# Design review: an antibody Fv against a putative oxidoreductase

The target is a putative oxidoreductase from Enterobacterales.

Target sequence: MNDKIRVGLIGYGYASKTFHAPLIMGTPGLELAAVSSSDETKVKADWPAVSVVSEPRHLFNDPHIDLTRDPDAQRYPFPAGESRVGSR

Starting Fv: VH: QVQLVESGGGVVRPGRSLRLSCAASGFTFSNYRDNWVRQAPGKGLEWVAYINSLINRIYYRDSVKGRFTISRDDSKNTLYLQMNSLRTEDTAVYYCARRERRTDDETDREIITVVWGLGTTVTVSS VL: DIVMTQSPLSLSVTPGEPASISCRSSQSLLSPYGKNYLDWYLQKPGHSPQLLIYLASDRASGVPDRFSGSGSGTEYTLKISRVEAEDVGVYYCMQDLQFPFTFGQGTKLEIK

Modelled complex:
């Protein structure tokens, strides 16, 4: 049994596709649980088991997402930066 | 053996403050979700506040936002609920509850455990 | 907010007989992850709550197999195949699909 941190990724552009998503999936103790994107097909093509939501607020308000990562924000959840604390 | 023990309840007048503590022992996981849940006399359960252990992700029920503050002190392994501007409708037994999730690598089945404290009573009356 | 509605609110059962408690949510509890985020709790008289069922149908550790949960979407059921005296208390369903977490009103189970 393992205890993984479930990460929600905001957006699925170049940085998410080429860097953030692979980094999360390749880091022990993390898993990519969900991505917010207007294009579900792009995400599912790379990660069929990952949930896709239409807006970032659905990640922030999801109790089953431990951390959110926004490649365009000043905060990051892991070594590339500090995580953004979910608000509401 | 895992355990949660609340303290800090009491009888106070409206507008006053109390700080509840929830001392945790015996837990080995670092990724958990702590909650305060309350129960008014003769009533059902009502969720109050949540904090994630890793990044202190925090949520409150609307009726306590701005008055209550959930926090943790990792050096003391203790969860807190600071309750300001108390109202008579805040009268309840307050429980802390810790939720842990594990995933079985072979089946992808989630295994959930929830530990509850014994409760501490808060009475707000004129 | 997701409203959780339990029925019945009170239940009187002869020992050894089955019992069934329903819980309805105002919106689907089926997550994007394919899981129904619905718990059942029992609060015995004078005690704090204890988890019985999580993810709609999974029994918590130490819970007897006479307890079973079922349902999906907006409709959930807790069944006790044979009620015992120790099963007395108030049963709550709860959703943790989204904040705020919300409980049903409770169903008080008594022995006839």
């Amino acid at each position: 049994m393992n205890d993984k941190i479930r990460v929600g990724l905001i957006g699925y552009g170049y940085a998410s596709k080429t860097f953030h998503a692979p980094l999360i999936m390749g880091t022990p103790g993390l898993e990519l649980a969900a991505v917010s994107s207007s294009d579900e097909t792009k995400v599912k093509a790379d990660w069929p088991a990952v949930s896709v939501v239409s807006e970032p607020r659905h990640l922030f308000n999801d109790p089953h997402i431990d951390l959110t990562r926004d490649p365009d924000a000043q905060r990051y959840p892991f070594p590339a930066g500090e995580s953004r604390v979910g608000s509401r | 053996q895992v355990q949660l023990v609340e303290s800090g309840g009491g009888v106070v007048r409206p507008g006053r403050s109390l700080r509840l503590s929830c001392a945790a022992s015996g837990f080995t996981f670092s990724n958990y979700r702590d909650n305060w849940v309350r129960q008014a006399p003769g009533k059902g359960l009502e969720w109050v506040a949540y904090i994630n252990s890793l990044i202190n992700r925090i949520y409150y029920r609307d009726s306590v936002k701005g008055r209550f503050t959930i926090s943790r002190d990792d050096s003391k392994n203790t969860l807190y609920l600071q309750m300001n501007s108390l109202r008579t409708e805040d009268t309840a037994v307050y429980y802390c509850a810790r939720r842990e999730r594990r995933t079985d690598d072979e089946t992808d089945r989630e295994i959930i455990t929830v530990v509850w404290g014994l409760g501490t009573t808060v009475t707000v009356s004129s | 907010d997701i409203v959780m509605t339990q029925s019945p609110l009170s239940l009187s059962v002869t020992p050894g007989e089955p019992a069934s408690i329903s819980c309805r949510s105002s919106q689907s509890l089926l997550s994007p992850y394919g899981k129904n985020y619905l718990d059942w709790y029992l609060q015995k008289p004078g005690h704090s709550p204890q988890l019985l069922i999580y993810l709609a149908s999974d029994r918590a550790s130490g819970v007897p197999d006479r307890f079973s949960g079922s349902g999906s979407g907006t409709e959930y059921t807790l069944k006790i195949s044979r009620v015992e005296a120790e099963d007395v208390g108030v049963y709550y369903c709860m959703q943790d699909l989204q904040f705020p977490f919300t409980f049903g009103q409770g169903t008080k189970l008594e022995i006839k």

All structures and outcomes here are computed predictions, not measurements, and real binding may differ.

## The CDR3 loops and CDR-H2

The first step combines heavy-chain R101Y with light-chain D96Q+Q98E (numbering is sequential along each chain). Arg101 forms a salt bridge with target Glu31, hydrogen-bonds to the target's Lys4 backbone and lies against its like-charged Arg6. The Asp96 backbone bonds to target His64, while Gln98 grazes target Asn61 and Pro63. When these mutations are introduced, the predicted complex is weaker. No reliable pose emerges to explain why, and the starting Fv remains the working design.

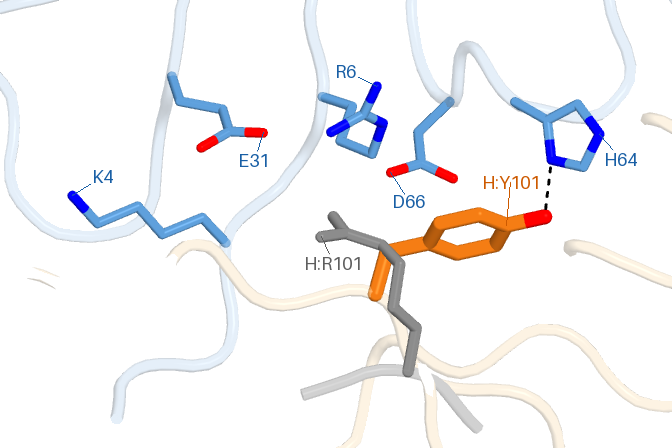
Heavy-chain R101Y, with the old side chain gray, the new one orange, and target Lys4, Arg6 and Glu31 blue. Only one of the repeated predictions is pictured each time, with dashes for its possible hydrogen bonds; only those that persist from model to model count as bonds in the text.

Heavy-chain R57K changes an arginine that hydrogen-bonds to the target backbone at Phe60, Asp62 and Ile65. In the prediction it seems to help binding, and it joins the working design. Lysine keeps those bonds, while heavy-chain Asn31 and Asn52 gain bonds to target Asp3 and Asp66, respectively. Its compact charged tip may fit among the backbone carbonyls in a way that lets nearby loops settle.

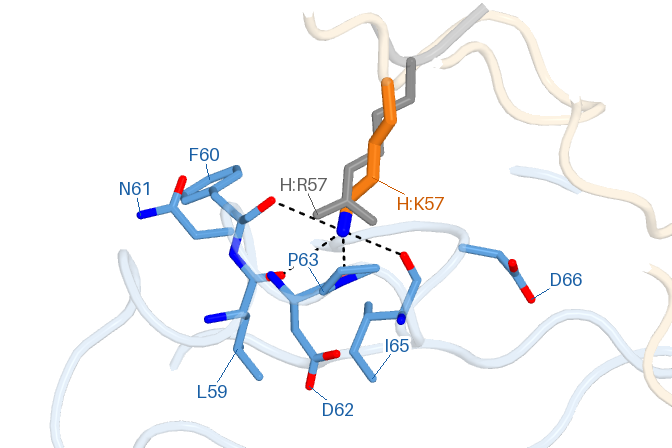
Heavy-chain R57K with target Phe60, Asp62 and Ile65.

Next come heavy-chain K57R+R101Y and light-chain F99L. Lys57 holds the target backbone, Arg101 pairs with target Glu31, and Phe99 rests on target Pro63. The computed call is a large loss. The variant cannot be placed with confidence, though giving up the favored lysine plausibly contributes.

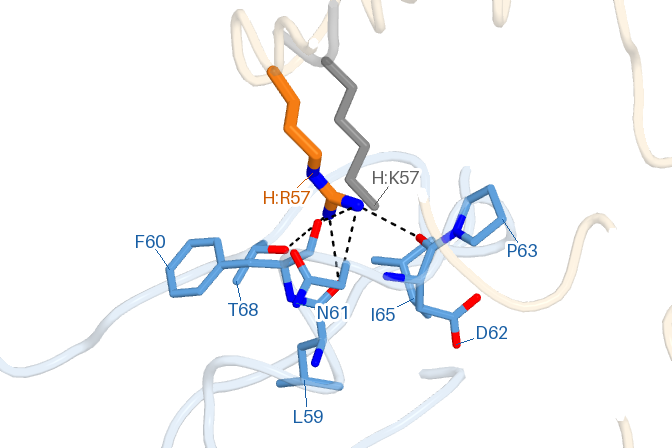
Heavy-chain K57R beside target Phe60, Asp62 and Ile65.

Heavy-chain K57I alone replaces the amine bonded to target Phe60, Asp62 and Ile65. If you make this mutation, predicted binding goes down sharply. There is no dependable pose, but isoleucine's side chain cannot donate hydrogen bonds, so it probably leaves those carbonyls unsatisfied.

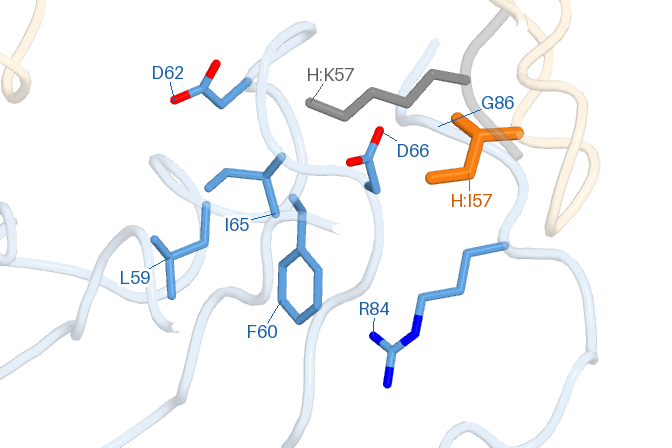
Heavy-chain K57I with target Phe60, Asp62 and Ile65.

## The CDR1 loops and their neighbors

Light-chain Y37R replaces a ring lying against target His64. The variant's affinity is estimated to be close to that of the working design, which stays unchanged. Arginine still leans on that histidine and adds a hydrogen bond, perhaps gaining only enough to pay for removing water from its charge.

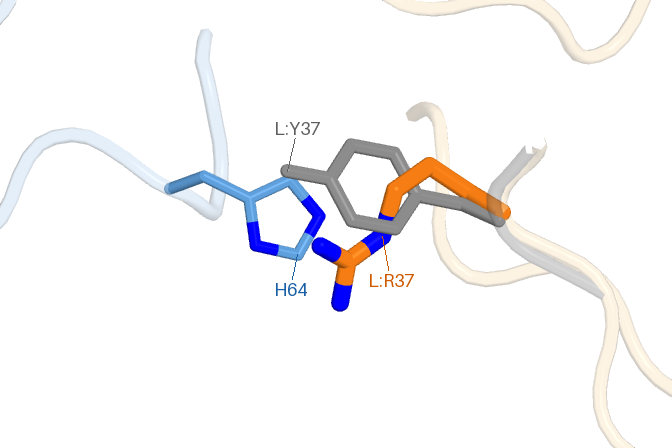
Light-chain Y37R at target His64, with the old binder laid onto the new pose.

The following step joins heavy-chain N31R+K57W to light-chain Q98T. Asn31 hydrogen-bonds with target Asp3, Lys4 and Asp66, Lys57 grips the target backbone, and Gln98 brushes target Pro63. The set is expected to lower affinity. Its pose is uncertain, but bulky replacements may disrupt both heavy-chain polar sites.

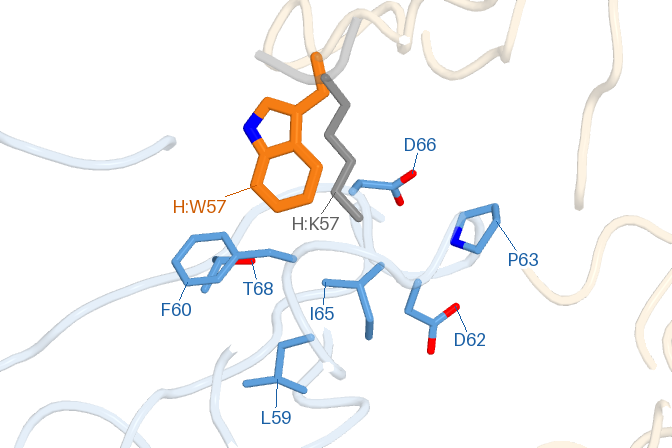
Heavy-chain K57W laid onto the earlier design's pose, near target Phe60, Asp62 and Ile65.

Heavy-chain N31M with light-chain Y37H changes the same asparagine and the tyrosine against target His64. With both introduced, the modelled complex is weaker. No trustworthy pose results. Methionine lacks the amide that bonds to target Lys4 and Asp66, a possible cause that cannot be separated from the light-chain mutation.

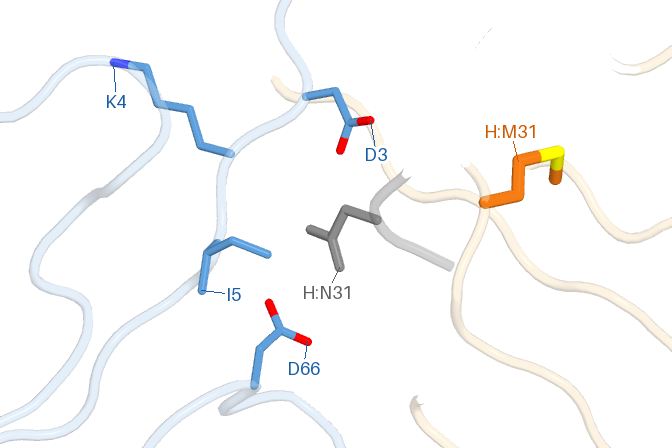
Heavy-chain N31M laid onto the earlier design's pose, near target Asp3, Lys4 and Asp66.

Heavy-chain I55V+D104W comes with light-chain P32I. Ile55 has no lasting target contact, Asp104 skims target Met1, and the Pro32 backbone bonds to target Ser51. The combination seems to help predicted binding greatly and becomes the working design. Trp104 now lies against target Met1, Ile32 keeps the backbone bond and adds packing on target Ser51, and Val55 remains unengaged. Added nonpolar contact is a likely reason, though no single mutation can take the credit.

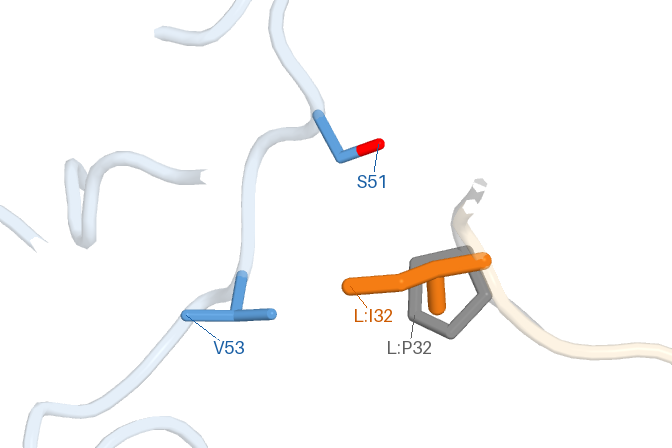
Light-chain P32I with target Ser51 and Val53.

## The target's N-terminal region and Asp66

Heavy-chain N52K+D105Y is paired with light-chain I32S. Asn52 bonds to the target's Asp66 backbone, Asp105 bonds to target Asn2, and Ile32 rests on target Ser51. The predicted binding call is a loss. Lys52 makes a salt bridge with target Asp66, Tyr105 lies on target Asn2, and Ser32 hydrogen-bonds to target Ser51. However, heavy-chain Ser30 and Asn31 lose their respective bonds to target Asp3 and Asp66, so the new contacts may not repay the disturbed network.

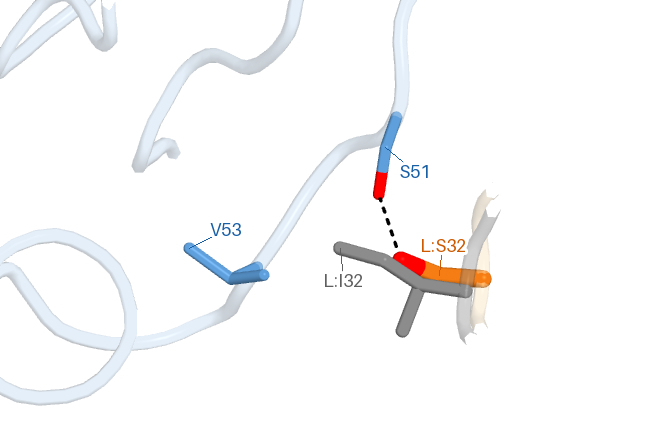
Light-chain I32S with target Ser51 and Val53.

Heavy-chain R101Y, now on its own, replaces the arginine that touches target Arg6 and pairs with target Glu31. If you make it, computed binding drops steeply. Tyrosine still contacts target Arg6 and removes the charge repulsion, but the salt bridge is gone. That bridge appears to be worth much more than the repulsion costs.

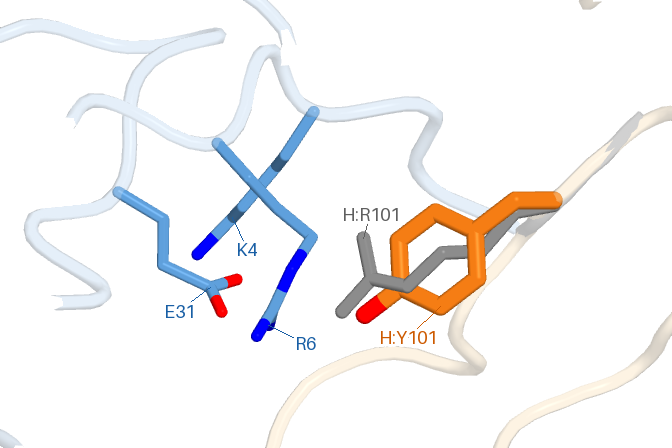
Heavy-chain R101Y with target Lys4, Arg6 and Glu31.

Heavy-chain L54R changes a leucine resting on target Asp66 and Leu67. Estimated affinity is about that of the working design, so the mutation is not kept. Arginine lies against target Ile5 and Leu67, and heavy-chain Arg33 gains a bond to target His64. The new side chain's hydrocarbon stem probably stands in for leucine.

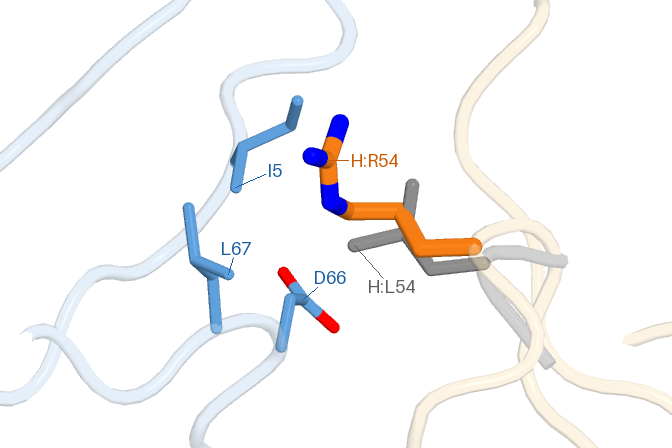
Heavy-chain L54R with target Ile5, Asp66 and Leu67.

Heavy-chain F29M+R102G alters residues packed against target Asp3 and Met1, respectively. The pair is expected to raise affinity and is carried forward. Met29 keeps its contact with target Asp3, whereas Gly102 only grazes target Met1 and Asn2. The contacts do not explain the gain, though glycine might relax the loop.

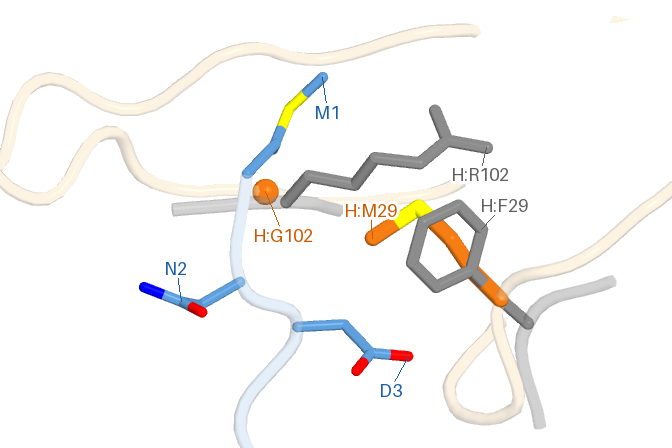
Heavy-chain F29M+R102G with target Met1, Asn2 and Asp3.

Heavy-chain M29S+K57R+T103I follows. Met29 touches target Asp3, Lys57 holds the target backbone around Asp62, and Thr103 bonds to the target's Asn2 backbone through both main chain and side chain. With these introduced, the predicted complex is weaker. Ser29 disengages and Ile103 keeps only the main-chain bond, while heavy-chain Ser30 and Asn31 lose backbone bonds to target Asp3. Arg57 adds packing and a bond to target Leu59, but the broader contact apparently does not compensate.

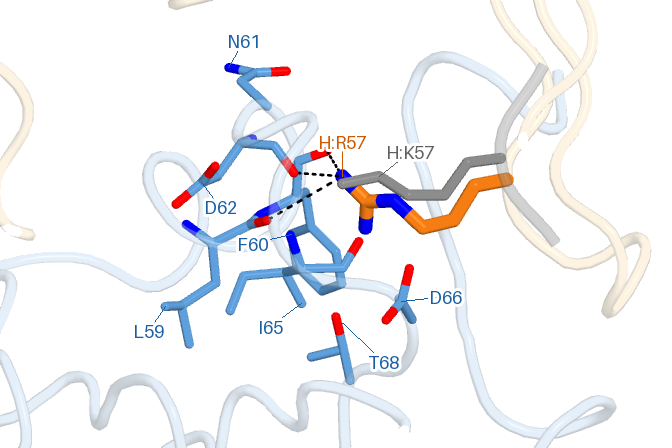
Heavy-chain K57R with target Leu59, Phe60, Asp62 and Ile65.

Heavy-chain N56S+R101Y is combined with light-chain I32S. Asn56 bonds to the target's Asp66 backbone, Arg101 pairs with target Glu31, and Ile32 lies on target Ser51. In the prediction, this seems to hurt binding badly. Ser56 preserves its bond, Ser32 hydrogen-bonds to target Ser51 without packing, and Tyr101 bonds to target His64. The missing salt bridge is the likeliest cause, given how R101Y fares alone.

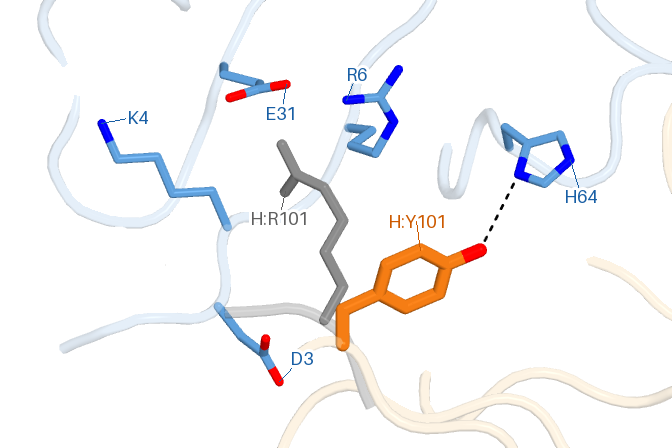
Heavy-chain R101Y with target Arg6, Glu31 and His64.

## The target surface around Asp62 and His64

Heavy-chain Y59I with light-chain Y33D replaces two tyrosines. Tyr59 bonds to target Phe60 and Asn61 and touches target Gly86. Tyr33 lies across target Ala33, Ser51 and Asp62, hydrogen-bonding to the last. The computed call is a large loss. Ile59 has no stable contact, Asp33 scarcely reaches the target, and heavy-chain Arg101 loses its salt bridge. Both rings may matter, and an acid near target Asp62 could add repulsion.

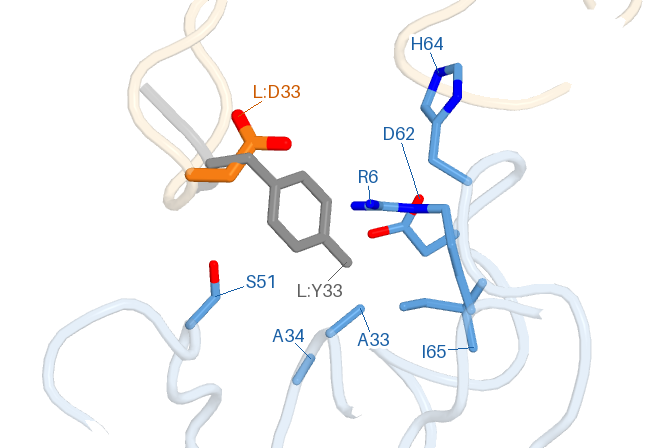
Light-chain Y33D with target Arg6, Ala33, Ser51 and Asp62.

Heavy-chain G102R accompanies light-chain Y33G+Y37D. Gly102 skims target Met1 and Asn2, Tyr33 covers target Ala33, Ser51 and Asp62, and Tyr37 meets target His64. If you make these mutations, predicted binding falls a long way. Arg102 regains packing on target Met1 and Asp37 bonds to target His64, but Gly33 merely brushes target Ser51, and heavy-chain Ile111 leaves target Met1. Lost aromatic packing is a plausible cause.

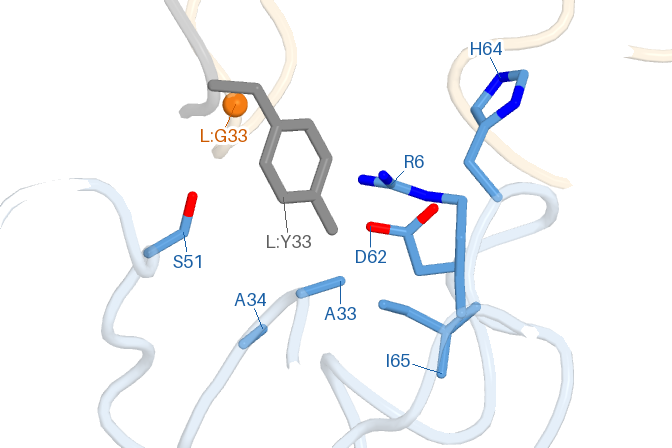
Light-chain Y33G with target Ala33, Ser51 and Asp62.

Heavy-chain N56W is tried with light-chain Y33L+D96Y. Asn56 bonds to the target's Asp66 backbone, Tyr33 to target Asp62, and the Asp96 backbone to target His64. The set is expected to lower affinity greatly. Without a reliable pose the cause stays open, though leucine lacks tyrosine's hydroxyl and the new rings might crowd the interface.

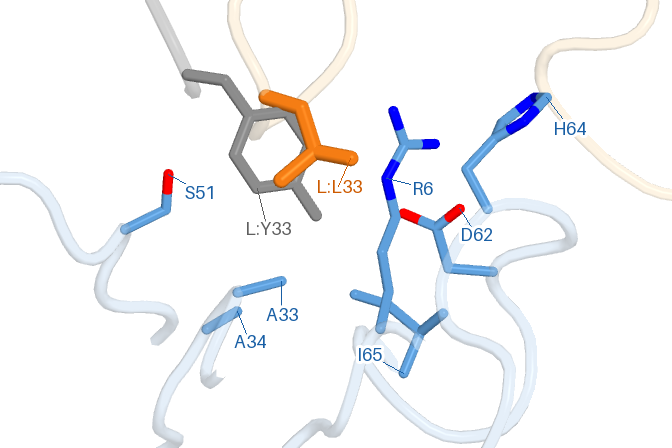
Light-chain Y33L with target Ala33, Ser51 and Asp62.

## The whole interface

The best design carries heavy-chain F29M+I55V+R57K+R102G+D104W and light-chain P32I. It is predicted to bind far better than the starting Fv, with a confidently modelled interface.

Final Fv: VH: QVQLVESGGGVVRPGRSLRLSCAASGFTMSNYRDNWVRQAPGKGLEWVAYINSLVNKIYYRDSVKGRFTISRDDSKNTLYLQMNSLRTEDTAVYYCARRERGTWDETDREIITVVWGLGTTVTVSS VL: DIVMTQSPLSLSVTPGEPASISCRSSQSLLSIYGKNYLDWYLQKPGHSPQLLIYLASDRASGVPDRFSGSGSGTEYTLKISRVEAEDVGVYYCMQDLQFPFTFGQGTKLEIK

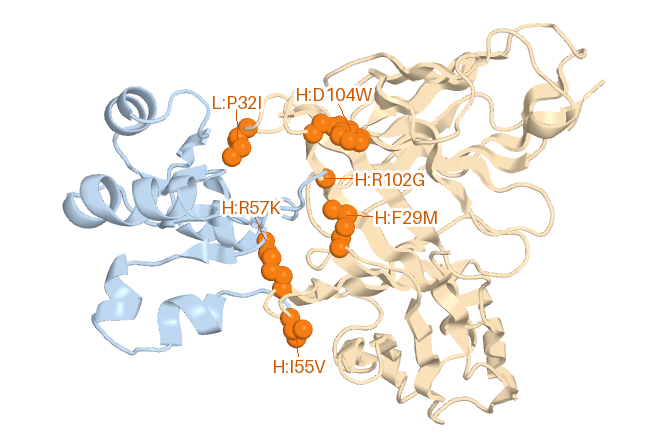
The final complex, with the target pale blue, the binder pale orange, and side chains that differ from the start as orange spheres.

The predictions most clearly favor two positive heavy-chain side chains, each tested alone: Lys57 against the target backbone at Phe60, Asp62 and Ile65, and Arg101 opposite target Glu31. Around them, small polar heavy-chain residues at 31, 52, 56 and 103 bond to the target's N-terminal residues or Asp66.

Evidence from combined mutations also favors tyrosines at light-chain 33 and heavy-chain 59, and nonpolar bulk at light-chain 32 and heavy-chain 104. Light-chain 37 and heavy-chain 54 accept arginine without predicted benefit.

The predictions argue against hydrophobic residues at heavy-chain 57, tyrosine at heavy-chain 101 and, less certainly, replacing light-chain Tyr33 or heavy-chain Asn31. They favor adding packing where the existing hydrogen bonds and the salt bridge to target Glu31 survive.